The target is a bacterial phosphoribosyl-AMP cyclohydrolase.

Target sequence: MKEKTYIEADGREGTPVGIEDLKFDDRGLIPAIVQDADTKQVLTLAYMNAESLRRTLAIGQTVFWSRSRQEYWHKGETSGNFQHVTRIIADCDRDALVVLVHPDGPACHLGTVSCFNYPVREEETK

Starting minibinder: QPFFFLPLREKSRLYLAGRREAARQGISPEEFYEAFIELALALAEPGPLSPEEQARYERNRALVSRVLEEARRRQ

Structure prediction before any mutation:
Amino acid sequence: MKEKTYIEADGREGTPVGIEDLKFDDRGLIPAIVQDADTKQVLTLAYMNAESLRRTLAIGQTVFWSRSRQEYWHKGETSGNFQHVTRIIADCDRDALVVLVHPDGPACHLGTVSCFNYPVREEETK
Amino acid sequence: QPFFFLPLREKSRLYLAGRREAARQGISPEEFYEAFIELALALAEPGPLSPEEQARYERNRALVSRVLEEARRRQ
Repeated sequence: MKEKTYIEADGREGTPVGIEDLKFDDRGLIPAIVQDADTKQVLTLAYMNAESLRRTLAIGQTVFWSRSRQEYWHKGETSGNFQHVTRIIADCDRDALVVLVHPDGPACHLGTVSCFNYPVREEETK
Repeated sequence: QPFFFLPLREKSRLYLAGRREAARQGISPEEFYEAFIELALALAEPGPLSPEEQARYERNRALVSRVLEEARRRQ
């Protein structure tokens, strides 16, 4: 069953895009928001280049480009916490992605379900 | 070819089943991953291949097909 919580209110989807239509940044990267397909929780923000996206589409699991290690990173290869992709959607400018997944385990390297656990203070104290 | 047209979630499950079977056959996870990726990418963009590219395609196709056929039989 396809999730529809982020689809436009009128239920229409835009015309599908190919990788060649995406707008990668100056380093050949596109940000990918990884979101739980069932709970809709935002799990992490990672980056893909065109090749990592092709690999993701080939195996149906997230493959990122690690900016710090300068290498491809197949999520779960070591930990077993694979992310099974159900859908990939580009934004209106084609310069960002949402990647809907069923995760096998925590998405964060710190062992939490999501990486987003640190609220920013709403007021300065000094 | 049939795995190439599967929905993403089905590709993911097929890949993992294949990875487990490959390990049972003594094929490392890295070797299976690379063969699977190269095969899938070659199928997505068909065109004339050099003799070296053709040989690599046939090897990857044979390896992946053998593993996936056995993985399916075990389910």

All structures and changes in binding described here were computed, and none was measured.

## Candidate 1: K11V+L41E

K11V+L41E was disfavored by the calculation relative to the starting design. Binder K11 had hydrogen-bonded to the backbone of target L57, whereas valine, with no side-chain donor, lay against target I59. Binder L41 had rested on target R54, and glutamate there brought a negative charge near target E51. Binder L8, S12 and L16 also lost contacts. Either mutation could have been responsible, and the start remained the working design.

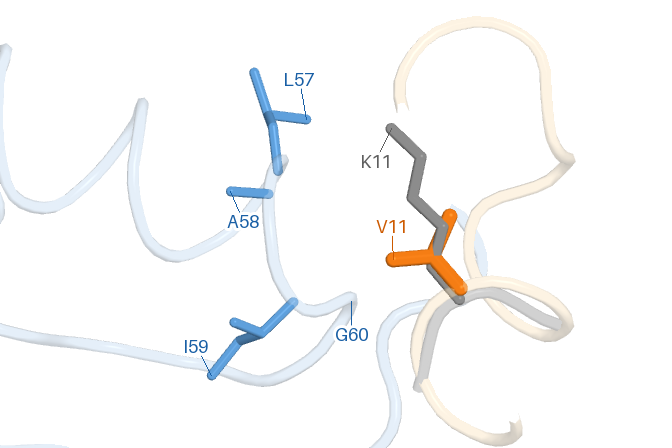
K11V near target L57 and I59, with the old side chain gray, the new one orange and target residues blue. Throughout, dashed lines are the polar contacts of just the one model drawn; only those that persist from model to model count as bonds in the text.

## Candidate 2: R9M+K11Y

The calculation disfavored R9M+K11Y. Methionine lay across target H84, T86 and H102 but lacked the backbone hydrogen bond from binder R9 to target V85. Tyrosine exchanged the bond to target L57 for contact with I59. The added packing may not have repaid the lost polar contacts, and neither mutation was kept.

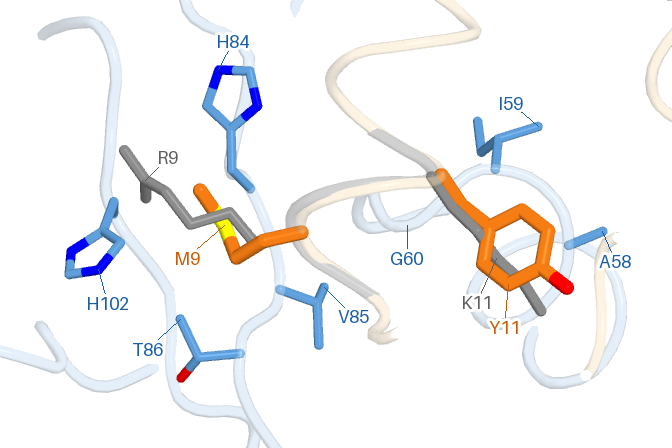
R9M+K11Y with target I59, H84, V85, T86 and H102.

## Candidate 3: K11I+L16I

K11I+L16I left the prediction about level and was not adopted. Binder I11 met target I59 instead of bonding to L57, while binder I16 kept target F82 but lost Q61. Binder Y15 and Y33 gained contacts with target Q61 and I59, respectively, which may have compensated. The bond to L57 thus appeared dispensable in this setting.

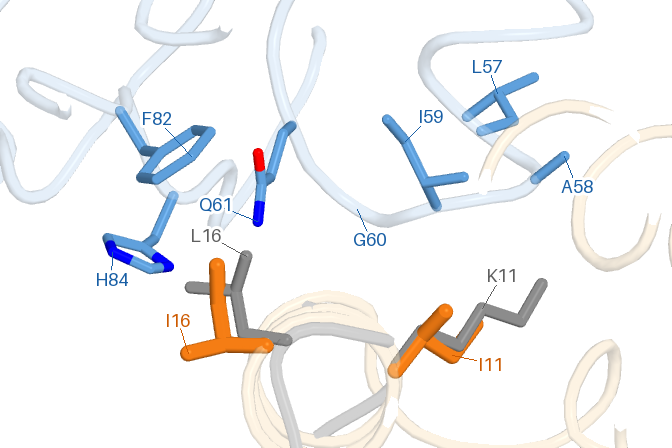
K11I+L16I with target L57, I59, Q61 and F82.

## Candidate 4: Y33K

Y33K was favored by the calculation and entered the working design. On the binder's second helix, tyrosine had only grazed target R55, I59, V63 and H74. Lysine formed a hydrogen bond to target H74 and a salt bridge with E77, and binder I37 gained contact with target A58. A flexible, positive side chain probably suited this polar, acidic patch better than a loosely placed ring.

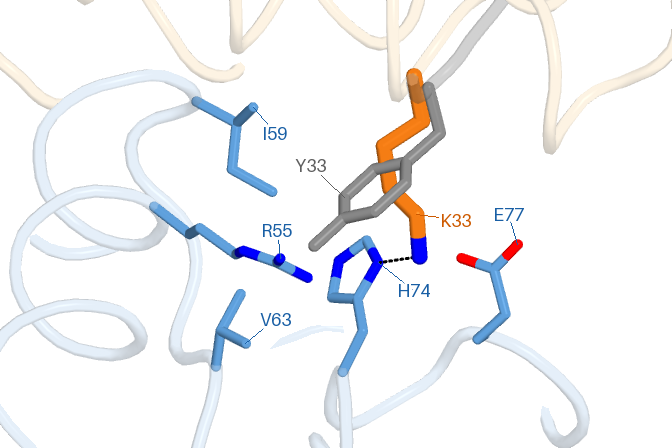
Y33K with target R55, I59, V63, H74 and E77.

## Candidate 5: R9N+K11F

R9N+K11F was strongly disfavored and was dropped. In the working design, binder R9 only brushed target V85, T86 and H102, while binder K11 bonded to the backbone of target L57. Phenylalanine's side chain cannot make that bond, but the candidate could not be placed reliably on the target, so the cause remained uncertain.

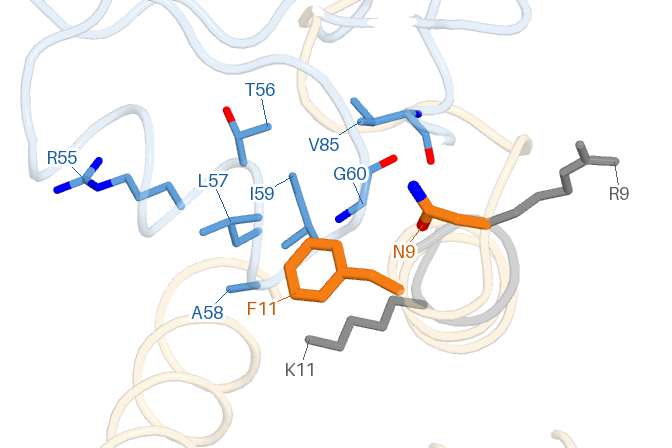
R9N+K11F laid onto the earlier design's pose, near target L57, I59 and V85.

## Candidate 6: Y15I+R19N

Y15I+R19N was disfavored by a wide margin and set aside. On the binder's first helix, Y15 had covered target I59, and R19 had lightly touched target E77 and F82. Shorter side chains may have fallen short of these surfaces, but no dependable binding arrangement emerged, and the two effects could not be separated.

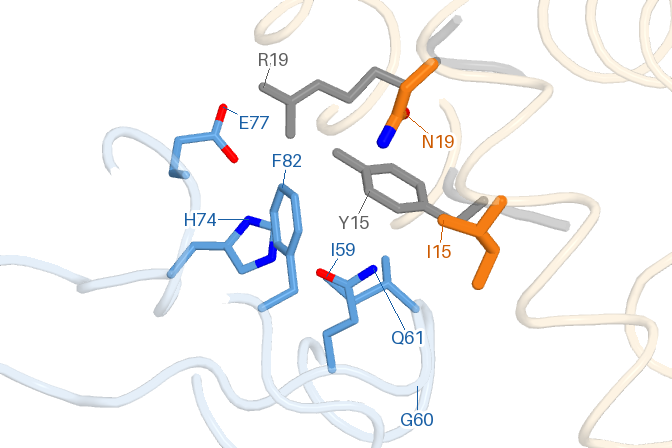
Y15I+R19N laid onto the earlier design's pose, near target I59, E77 and F82.

## Candidate 7: S12L

The calculation strongly disfavored S12L, so serine stayed. Binder S12 had nestled against target G60 and H84, hydrogen-bonding to Q61 and H84 and, backbone to backbone, to I59. With leucine, the binder's position on the target became uncertain. A bulkier side chain without a hydroxyl probably fitted poorly into this close, polar site.

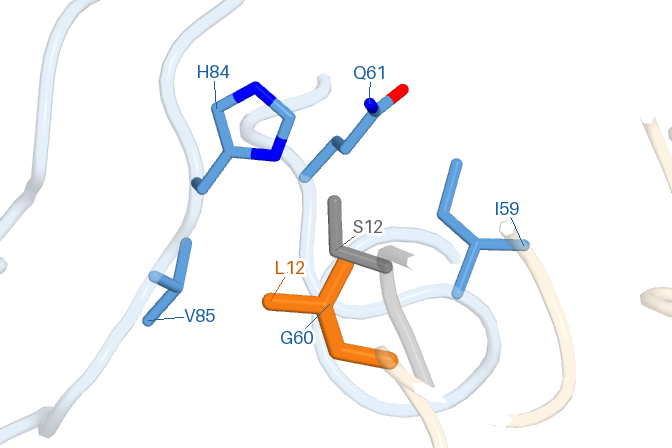
S12L with target I59, G60, Q61 and H84.

## Candidate 8: F36I

F36I made little difference to the calculation and was not retained. Binder F36 had leaned on target I59, whereas the smaller isoleucine scarcely reached A58 and I59, and binder I37 lost both as partners. Binder R9 and K11 gained contacts with target T86 and I59, respectively, and binder S12 bonded to the backbone of target G60 instead of I59. Gains and losses seemed to cancel.

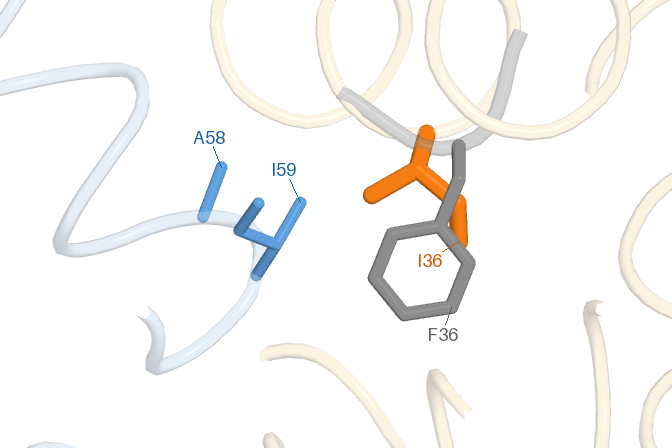
F36I beside target A58 and I59.

## Candidate 9: K11A+E34K

K11A+E34K was heavily disfavored, leaving the working design unchanged. Alanine touched target I59 but lost the bond to L57. Binder position 34 had no consistent target contact with either charge. Since candidate 3 had lost the same bond without an overall penalty, the contacts did not explain so large a decline.

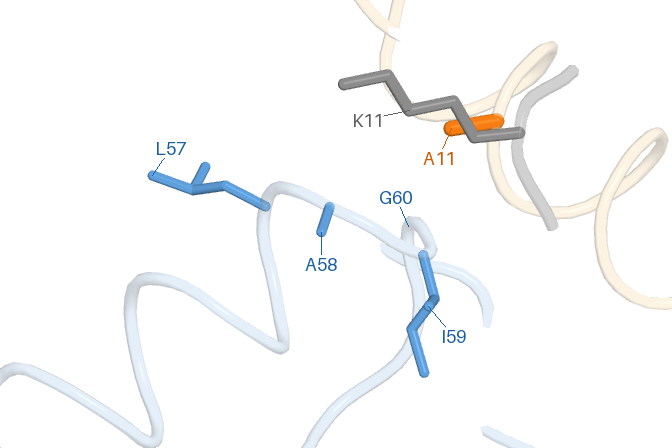
K11A beside target L57 and I59.

## Candidate 10: S12A+L16Q

S12A+L16Q was strongly disfavored by the calculation and discarded. Alanine kept only the contact with target G60, losing the hydrogen bonds to I59, Q61 and H84. Binder Q16 bonded to target Q61 and touched H84 but left F82, leucine's hydrophobic partner. Together with S12L, this suggested that serine's polarity mattered as well as its size, although L16Q may have shared the cost.

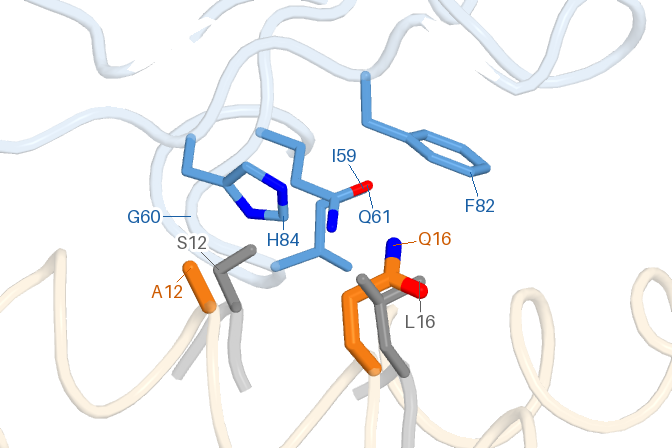
S12A+L16Q with target G60, Q61, F82 and H84.

## Candidate 11: L8S+K11I

The calculation sharply disfavored L8S+K11I, and neither mutation was carried forward. Binder L8 had sat against target L57 and V85, with binder K11 bonded to the L57 backbone. The candidate gave no trustworthy model of the complex. K11I had been tolerated in candidate 3, making the loss of leucine's hydrophobic bulk the likelier cause, though L8S was not tested alone.

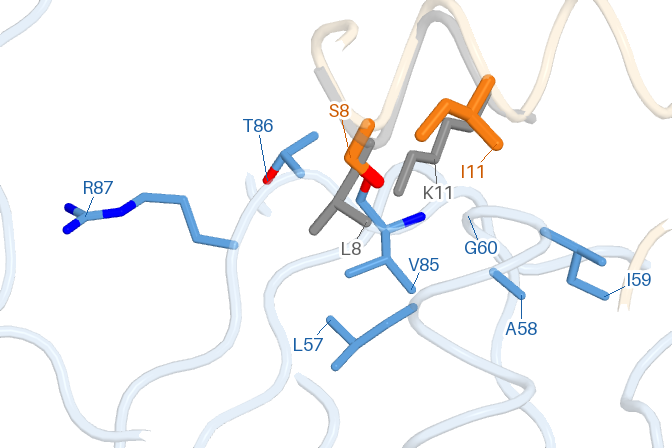
L8S+K11I laid onto the earlier design's pose, near target L57, I59 and V85.

## Candidate 12: K11R

K11R was neither favored nor disfavored, and the working design kept lysine. Arginine made the same hydrogen bond to the backbone of target L57, consistent with one long, positive donor standing in for another.

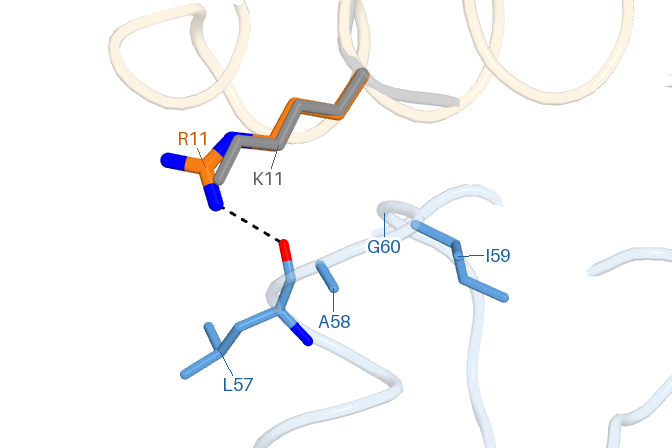
K11R beside target L57, A58, I59 and G60.

## Candidate 13: R9E+K11R

R9E+K11R was favored by the calculation, and both mutations joined the working design. Where binder R9 had made only glancing contact, glutamate settled against target H84, T86 and H102, with a hydrogen bond to H102 and a backbone bond to V85. Binder R11 held the bond to target L57 and added contact with I59. Binder R13 gained packing and a hydrogen bond with target H84, while binder L16 lost target Q61.

Because K11R alone had been neutral, the gain probably came from R9E, perhaps aided by arginine. A carboxylate can accept a hydrogen bond from histidine, which may be why it suited this patch.

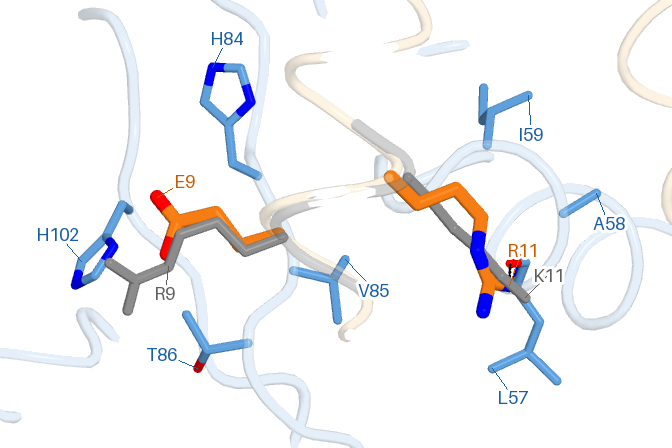
R9E+K11R with target L57, I59, H84, V85, T86 and H102.

## Candidate 14: S12Y+R13P

S12Y+R13P was strongly disfavored and was not kept. The binder adopted a different pose, in which tyrosine touched target H84 and H102 without serine's hydrogen bonds to Q61 and H84. Binder R13 had bonded to target H84 and formed a salt bridge with D104, whereas proline made no lasting contact. Crowding by the ring and distortion of the first helix by proline were both plausible causes.

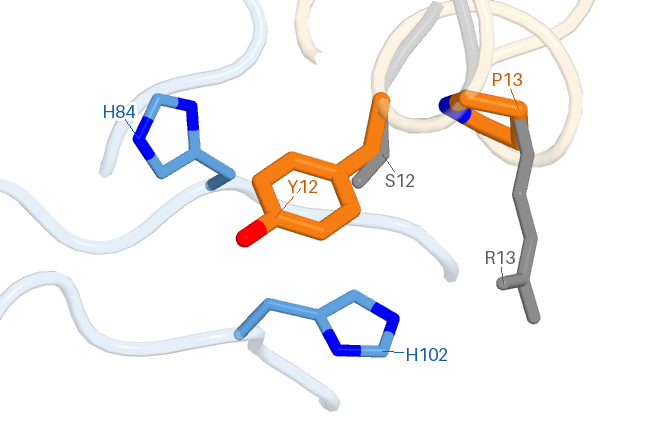
S12Y+R13P near target H84 and H102, with the old binder laid onto the new pose.

## Candidate 15: F36I+P46A

The calculation favored F36I+P46A, and the pair was carried forward. Binder I36 again only skimmed target A58 and I59, and binder loop position 46 had no stable target contact before or after. Binder F4 gained target A58, binder L16 gained target H84, and binder S12 bonded to the backbone of target G60. Meanwhile, binder I37 and A40 lost target A58, and I37 also lost target I59.

F36I alone had been neutral in an earlier working design, so P46A or the intervening mutations may have mattered. The contacts did not settle which.

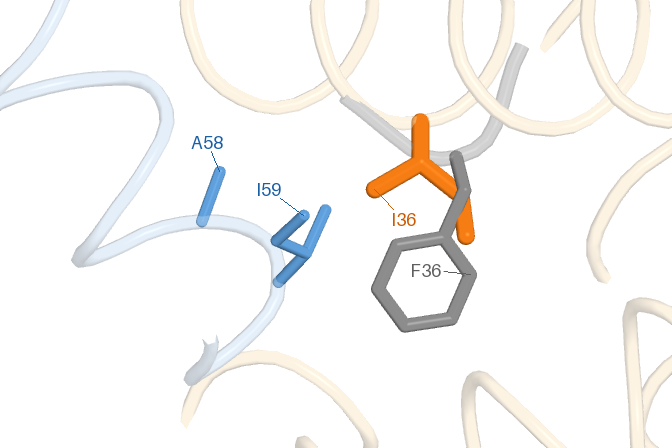
F36I beside target A58 and I59.

## Candidate 16: L41E

L41E left the calculation essentially unmoved and was not adopted. Binder L41 no longer had a regular target partner. Glutamate sat near the like charge of target E51, while binder I36 gained contact with target A58. This tolerance hinted that K11V had contributed to the decline in candidate 1, although L41 had then had a contact to lose.

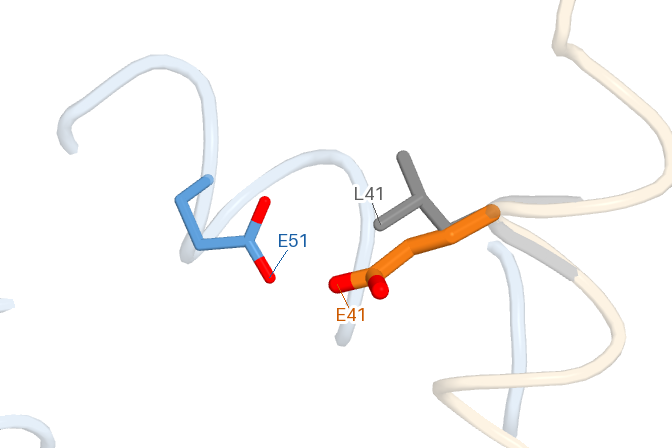
L41E near target E51.

## The final design

The best design overall was candidate 15, carrying R9E+K11R+Y33K+F36I+P46A. The calculation strongly favored it over the start, and its interface was predicted with confidence.

Final sequence: QPFFFLPLEERSRLYLAGRREAARQGISPEEFKEAIIELALALAEAGPLSPEEQARYERNRALVSRVLEEARRRQ

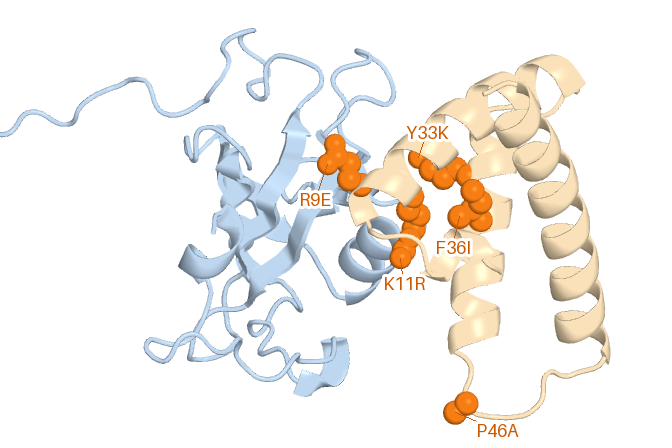
The whole final complex, with the target pale blue, the binder pale orange and side chains that differ from the start as orange spheres.

## What this target wants from a binder

The predictions favor a first helix laid across target L57 to Q61 and F82 to T86. At its center, binder position 12 appears to need a small, polar side chain, with serine fitting against target G60 and bonding to Q61 and H84. Around it, the favored designs keep hydrophobic bulk: binder L8 against target L57 and V85, binder Y15 against target I59, and binder L16 against target F82. The evidence for these three comes only from paired mutations.

The clearest predicted gains come from charged residues with specific partners: glutamate at binder position 9 for target H102, and lysine at binder position 33 for target H74 and E77. At binder position 11, lysine or arginine preserves the bond to the target L57 backbone, although isoleucine was tolerated in one pairing. Binder positions 36 and 41 appear more permissive.

The predictions argue against replacing binder S12 with a bulky or nonpolar residue. Less directly, they also argue against shrinking binder L8 or Y15, putting proline in the first helix, or trading the hydrogen bonds at binder positions 9 and 11 for packing alone.